# Reading the interface of a minibinder against a Neisseria FabA-like domain

The starting design is a 66-residue minibinder that lays its first strand along a strand of the target, a FabA-like domain protein from Neisseria.

Target sequence: MVLIDRINRYGDYFVEAGTQIRSDHILLVDGMLPYTAFIELMAQAVGAYAGIQARKNAQPVRLGFLLGTRKLEIFTQSVPVGTHLLATAHMSIQDVGGMGVFDCELRWTDAPETSSKTLPSDGILARASLNVYSPEHPVETT

Starting design: QLIKILKFFMFMVATTSKKELEKGAKLGEKQIQKLIDENPNYKFEVRTYEKKIGDIYIYIRTAIEV

Predicted starting complex, target first:
């Protein structure tokens, strides 16, 4: 189970969340977090944003989000234990009848010295554009 | 540089109600399976994450191309 440890920053249209890969991560393979876990981290950032917005507006958290995308771009196969990660989500389109589109990134910011040589030098591990909408139409509950 | 592009589907529930979480989780199972069935030429790995953080119950179900 991969979890975000903290919310670093947020605003009306974005969230930045951080975590450090610990040796007890359930998804680790041979001391490495595989790329198949990267989308989970970015999605958890979107979820955190949604929770922050609902609490800020004193509204019930909405039931059910179907996140669809055409692609998840991967720039490294895995990251080692001890790596510090940032997951960011920015709302790029706000739909009148739904929620919107989030541009998401997963980046590394610090890593063990022996590992950092193999990580992308620009810090970017993955990108995704998440289309967020509710199949049960939250309008019906208000 | 760019190593791979993957197809994926994800369903997420975030709610303060355990009853709504259970209802949403059932819906998520059906919706993700429907999307997998509609894309038979792809192989997907499916993962489920459930946790409570503070007052908020979270459910995430992901199908990611392998």
């Amino acid at each position: 189970m991969v979890l975000i440890d903290r919310i670093n920053r947020y605003g009306d249209y974005f969230v930045e969340a951080g975590t450090q890969i610990r040796s007890d991560h359930i998804l680790l393979v041979d001391g490495m977090l595989p790329y198949t876990a990267f989308i989970e981290l970015m999605a958890q950032a979107v979820g955190a944003y949604a929770g922050i917005q609902a609490r800020k507006n004193a509204q019930p958290v909405r039931l059910g989000f179907l996140l669809g995308t055409r692609k998840l771009e991967i720039f490294t196969q895995s990251v080692p234990v001890g790596t510090h990660l940032l997951a960011t989500a920015h709302m790029s389109i706000q739909d009148v009848g739904g929620m919107g589109v989030f541009d998401c990134e997963l980046r590394w910011t610090d890593a063990p010295e022996t590992s950092s040589k193999t990580l992308p030098s620009d810090g970017i591990l993955a990108r995704a554009s998440l289309n967020v909408y509710s199949p049960e139409h939250p309008v019906e509950t208000t | 540089q760019l190593i791979k592009i993957l197809k994926f589907f994800m369903f997420m529930v975030a709610t303060t109600s355990k009853k709504e979480l259970e209802k949403g989780a059932k819906l998520g199972e059906k919706q993700i399976q429907k999307l997998i069935d509609e894309n038979p030429n792809y192989k997907f790995e499916v993962r489920t994450y459930e946790k409570k953080i503070g007052d908020i119950y979270i459910y995430i179900r992901t199908a990611i191309e392998v």

Binder strand 1 forms backbone hydrogen bonds with target L72 and I74, and its side chains reach as far as target L63 and F65. Strands 2 and 3 lie against the target's helical stretch from T36 to G51, with strand 2 also touching the target's N-terminus. All structures and binding outcomes here come from computer modelling, with nothing measured at the bench.

Each step makes one or more substitutions in the running best binder, initially the starting design.

## Strand 1 and its surroundings

Step 1 changes L to I at position 6, and the modelled interaction stays about the same. Both side chains rest against target Y35 and L72, and the backbone hydrogen bond to L72 survives, so either branching pattern seems acceptable.

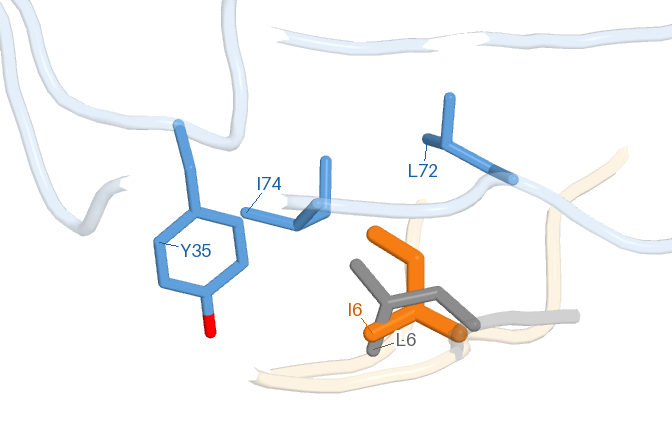
L to I at position 6, with the old side chain gray, the new one orange, and target Y35, L72 and I74 blue. Here and below, any dashes link polar atoms that lie close in one sampled model; the discussion ignores those that don't recur across predictions.

Step 2 combines L to M at position 2, F to M at position 8 and R to D at position 47, and the modelled interaction gets weaker. Originally, binder L2 touches target E73 and F75, F8 sits among target I39, K71, L72 and L130, and R47 hydrogen-bonds to target T36. The variant cannot be placed reliably, leaving the cause open.

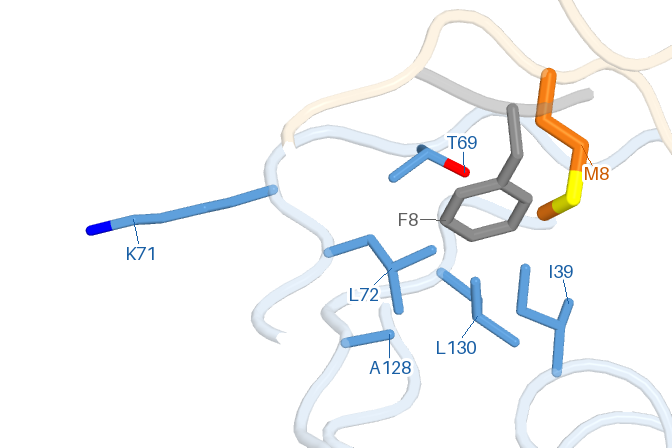
F to M at position 8, with target I39, K71, L72 and L130.

Step 3 makes I to L at position 3, I to V at position 5 and F to I at position 11, with no real change in the modelled interaction. All remain hydrophobic and keep their target partners: I74, F75 and T76 for position 3, K71 for position 5, and F65 for position 11.

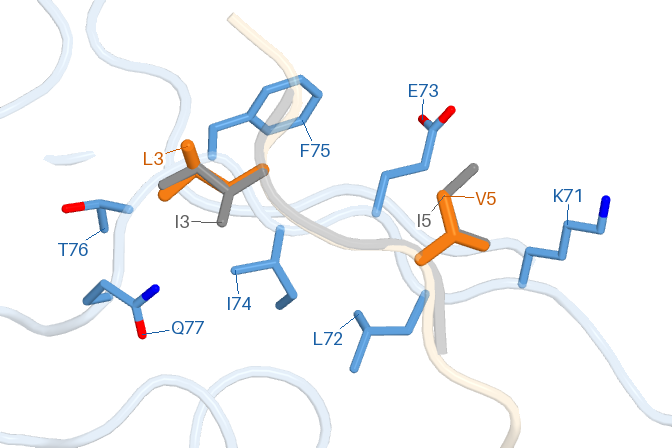
I to L at position 3 and I to V at position 5, beside target K71 through Q77.

## Strand 2 and the binder's helix

In step 4, R to L at position 47 leaves the modelled interaction about level. The leucine touches target E40, giving up the arginine's contact with target L27 and hydrogen bond to T36. Binder K7 gains a hydrogen bond to target T69, which may compensate.

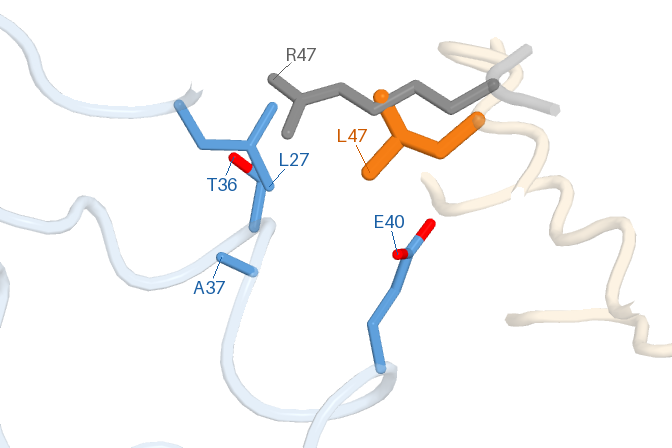
R to L at position 47, near target L27, T36 and E40.

Step 5, E to I at position 20, makes little difference to the modelled interaction. This helix position goes from grazing target L63 to packing against L63 and P138, and binder K23 gains a salt bridge with target E140. The contacts do not explain why these additions bring no benefit.

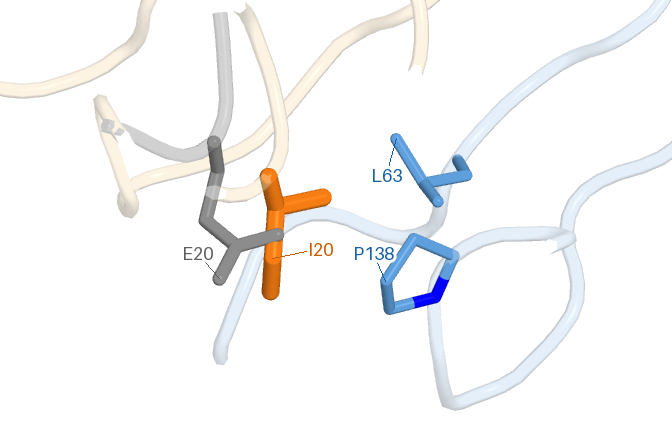
E to I at position 20, with target L63 and P138.

Step 6 substitutes K to E at position 51, and the modelled interaction holds steady. A faint contact with target L3 gives way to packing against target V2, while binder L27 reaches target V139. Charge seems unimportant at this spot on strand 2.

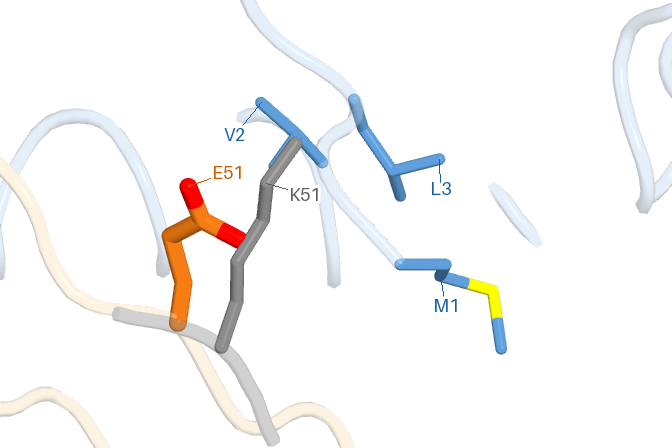
K to E at position 51, beside target M1, V2 and L3.

## Along strand 1

Step 7 brings I to N at position 3, K to M at position 4 and L to F at position 27, and the modelled interaction is essentially unchanged. Binder N3 trades packing against target T76 for a hydrogen bond to Q77, M4 adds packing against target I74 and Q77, and F27 meets target V139. Backbone pairing with target I74 persists, which may explain the tolerance.

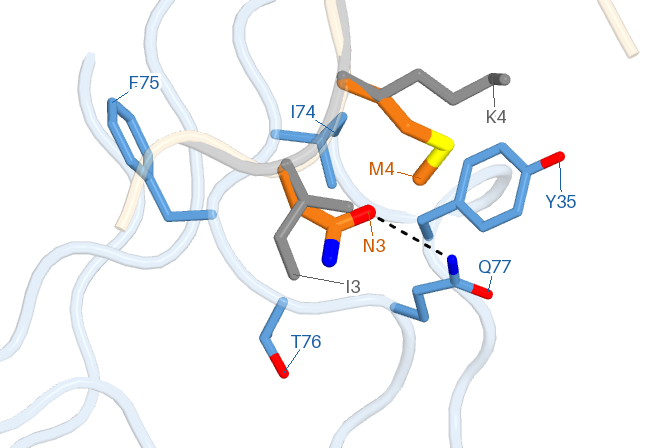
I to N at position 3 and K to M at position 4, with target Y35, I74, F75 and Q77.

With F to L at position 8, A to W at position 14 and E to L at position 45, step 8 leaves the modelled interaction much as it was. Binder L8 keeps target I39 and gains a backbone hydrogen bond to R70, but loses target K71, L72 and L130. The tryptophan reaches target A50, G64 and V132, and binder L45 settles against target T36. Gains and losses may cancel.

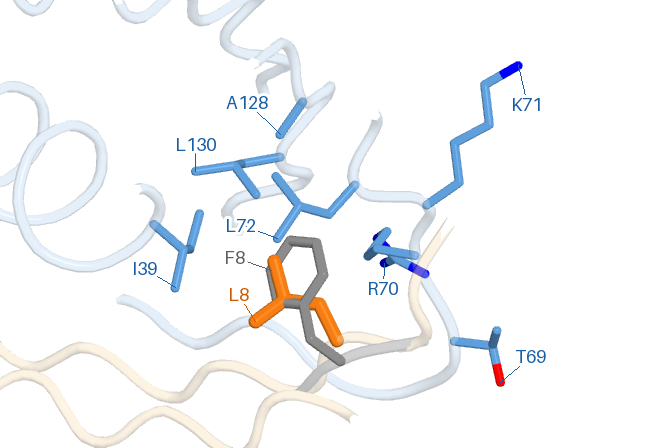
F to L at position 8, among target I39, R70, L72 and L130.

Step 9 trims I to A at position 5, and the modelled interaction hardly moves. Even alanine touches target K71, suggesting that bulk adds little here. The starting design is still the running best.

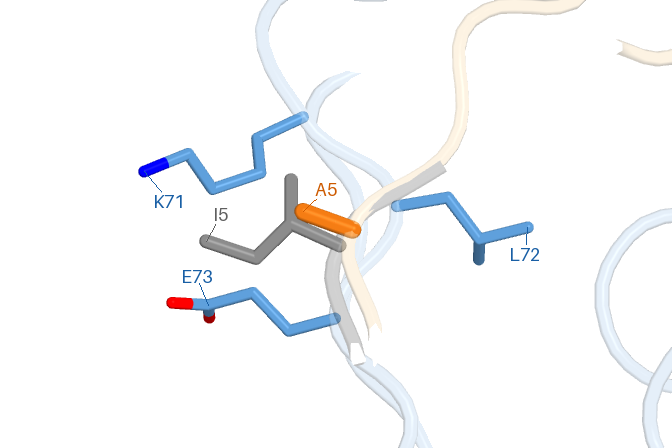
I to A at position 5, beside target K71, L72 and E73.

Step 10 introduces I to F at position 5, M to F at position 12 and A to S at position 14, and the modelled interaction gets much stronger. Where binder M12 touches target G47, F12 nestles among target A50, L63, G64 and V132, with a backbone hydrogen bond to G64. Binder A14 only brushes target V61 and R62, whereas S14 pairs its backbone with R62 and hydrogen-bonds to the backbone of target G47. Binder F5 keeps target K71 and adds T69.

The pose also shifts, with binder L2 replacing I3 as the backbone partner of target I74. Plausibly the ring and hydroxyl anchor the far end of strand 1, although this step cannot divide the credit. All three substitutions are carried into the running best.

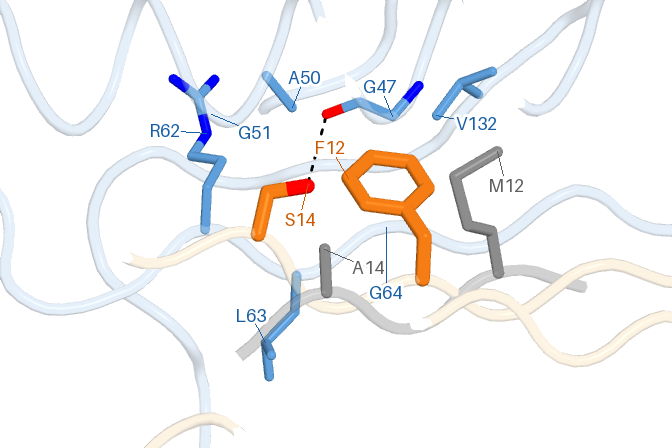
M to F at position 12 and A to S at position 14, with target G47, A50, R62, L63, G64 and V132.

Step 11, F to A at position 12, weakens the modelled interaction sharply. The ring's contacts with target A50, L63, G64 and V132 vanish, and the backbone pairs with target F65 instead of G64. Binder M10 likewise slips from target L66 to L67. The phenylalanine appears both to fill a hollow and to hold the strands in register.

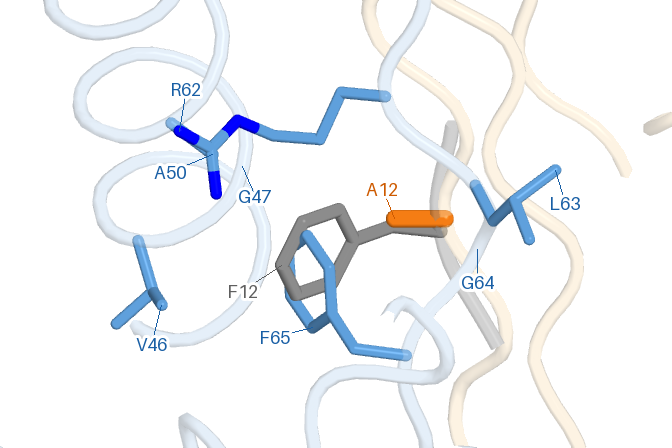
F to A at position 12, with target A50, L63, G64 and F65.

Step 12 applies L to Q at position 6, V to L at position 13 and D to Y at position 55, giving a much weaker modelled interaction. In the running best, L6 pairs with the backbone of target R70, V13 touches target L63, and D55 forms a salt bridge with target R55. Tyrosine cannot supply that charge, but without a dependable pose no single cause stands out.

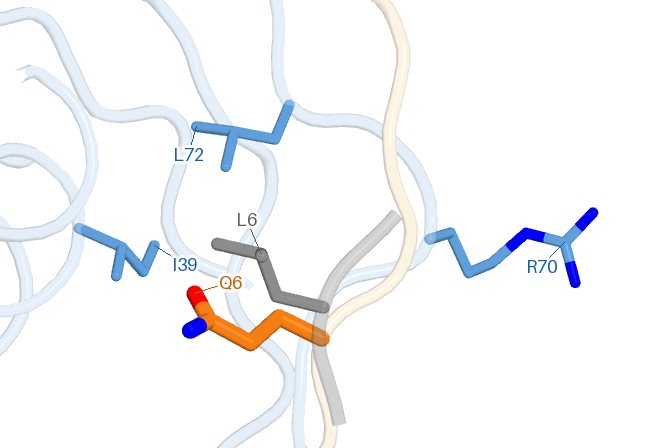
L to Q at position 6, with target I39, R70 and L72.

In step 13, S to I at position 14 makes the modelled interaction far weaker. Isoleucine lies against target G47 and G51 but loses the serine's hydrogen bonds to target G47 and R62. In this pose, a branched side chain without a hydroxyl probably holds the strand off its partner. The tryptophan tolerated earlier belongs to a design without those bonds to lose.

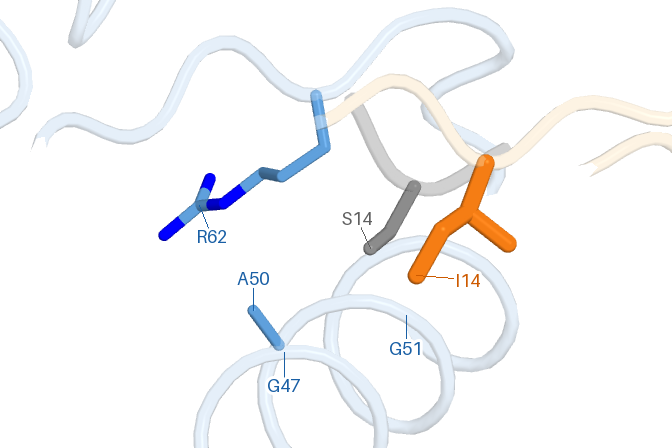
S to I at position 14, among target G47, A50, G51 and R62.

Step 14 changes F to V at position 11, and the modelled interaction weakens. Valine still touches target F65, though binder I58 loses target G47. A smaller side chain may cover F65 less well, but since isoleucine is tolerated in step 3, before the pose shifts, a ring may not be essential.

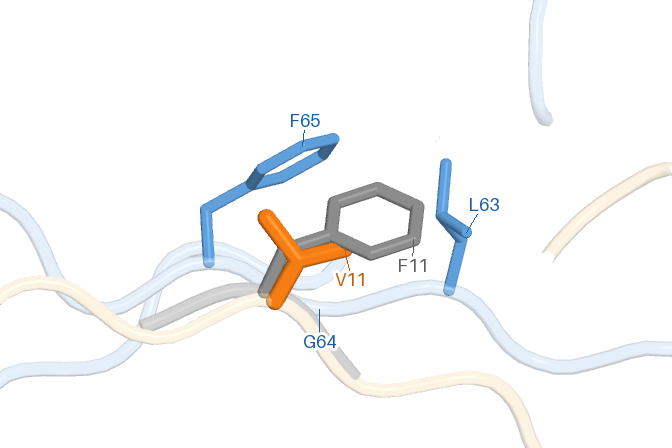
F to V at position 11, beside target L63, G64 and F65.

## Around the target's helix and neighbouring loops

Step 15 joins T to D at position 16, I to V at position 56 and I to H at position 64, and the modelled interaction becomes much weaker. Position 16 loses target R55, position 56 keeps R55 but loses target G51 and I52, and position 64 leaves target T36. Binder S14 also drops its hydrogen bond to target G47. Together, these suggest a looser hold along the helix.

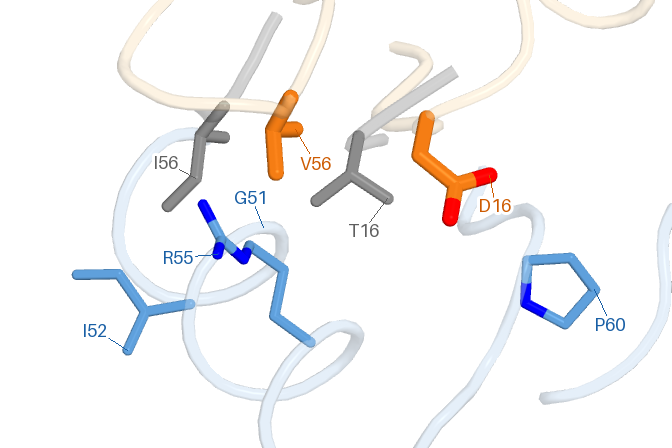
I to V at position 56 and T to D at position 16, with target G51, I52, R55 and P60.

Step 16 makes Q to R at position 1, F to M at position 12 and I to E at position 53, greatly weakening the modelled interaction. The pose shifts, and position 1 loses its hydrogen bond to target E73. Binder M12 touches target G47 and F65 in place of the ring's partners, while E53 makes no lasting contact where isoleucine covers target D5, R6 and I7. Any of these could contribute.

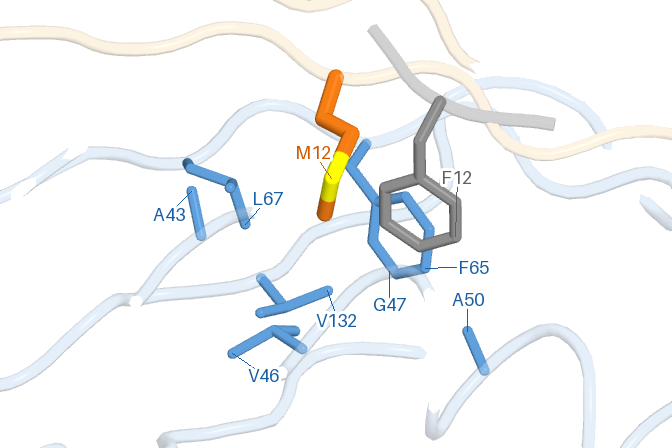
F to M at position 12, with target G47, A50, F65 and V132.

In step 17, Y to M at position 49 yields a weaker modelled interaction. Methionine keeps target Q44 and finds target M1 and L3, but lacks the tyrosine's hydrogen bond to the backbone of target I4. Binder I58 also loses target G47. The new packing apparently cannot replace a ring tipped with a hydroxyl.

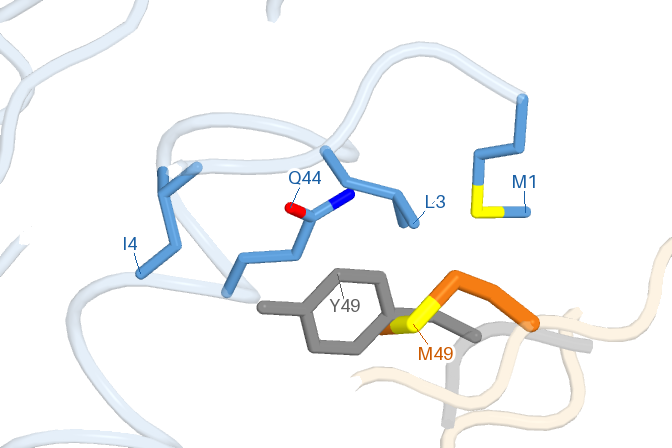
Y to M at position 49, near target M1, L3, I4 and Q44.

Step 18 combines F to N at position 5, S to V at position 14 and I to T at position 56, and the modelled interaction comes out far weaker. Binder N5 loses target T69 and K71. Binder V14 keeps its backbone pairing with target R62 but has no hydroxyl for G47, and binder T56 exchanges packing against the helix for a hydrogen bond to target R55. The valine's loss echoes step 13, though it is not isolated here.

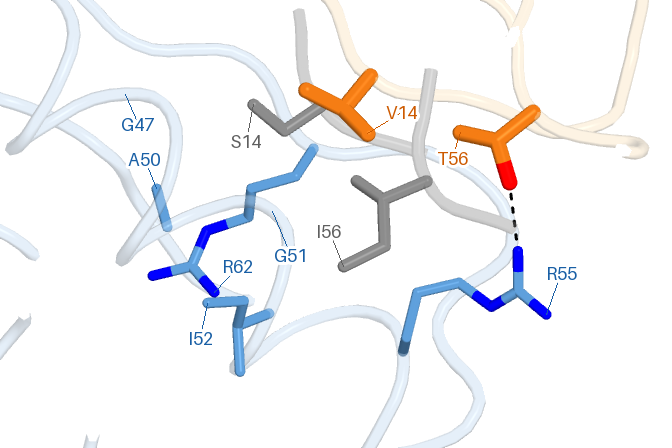
S to V at position 14 and I to T at position 56, with target G47, G51, I52, R55 and R62.

Step 19, T to G at position 15, strengthens the modelled interaction. Threonine hydrogen-bonds to the backbone of target P60 and rests against V61, while glycine only skims that area. Its neighbours gain, however: binder V13 reaches target V61, and binder T16 and S17 form backbone hydrogen bonds with target P60. Glycine's flexibility probably lets the chain turn closer to the target's loop. The substitution joins the running best.

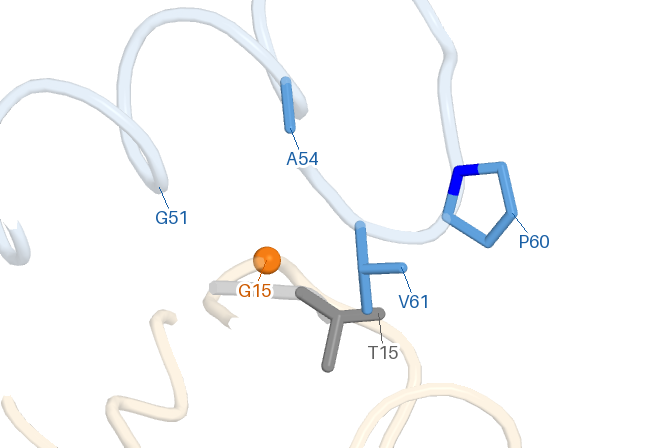
T to G at position 15, with target G51, A54, P60 and V61.

## What this target wants

The best design overall carries I to F at position 5, M to F at position 12, A to S at position 14 and T to G at position 15. Its modelled interaction is much stronger than the starting design's, and its interface is predicted with confidence.

Final design: QLIKFLKFFMFFVSGTSKKELEKGAKLGEKQIQKLIDENPNYKFEVRTYEKKIGDIYIYIRTAIEV

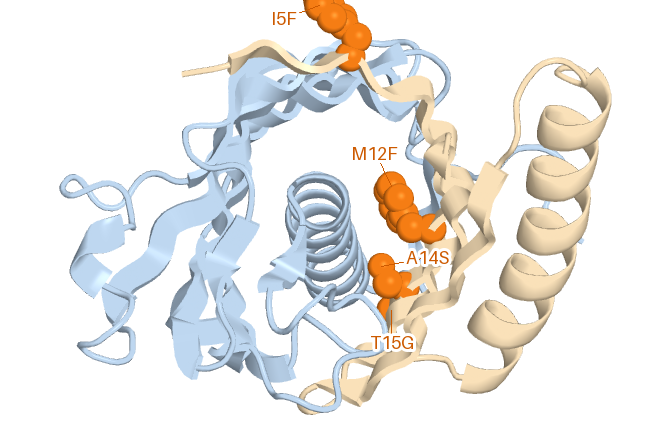
The whole final complex, with the target pale blue, the binder pale orange, and side chains that differ from the start as orange spheres.

The predictions favor a long binder strand whose backbone pairs with the target at intervals from I74 to P60, with binder F8 and M10 facing target A43 and L66. The clearest preferences lie toward that strand's far end: phenylalanine at position 12 against target A50 and V132, serine at position 14 for the backbone of target G47, and glycine at position 15. Position 11 seems to prefer a large hydrophobic side chain beside target F65.

On the other strands, the predictions favor tyrosine at position 49, hydrogen-bonded to target I4. Isoleucines at positions 53 and 56 and the aspartate at 55 also look worth keeping, though that evidence comes only from combined substitutions.

The choices predicted to weaken binding on their own are alanine at position 12, isoleucine at 14, valine at 11 and methionine at 49, so those are the ones to avoid. Conservative swaps early in strand 1 and extra contacts from the binder's helix bring little predicted gain, at least in the starting pose.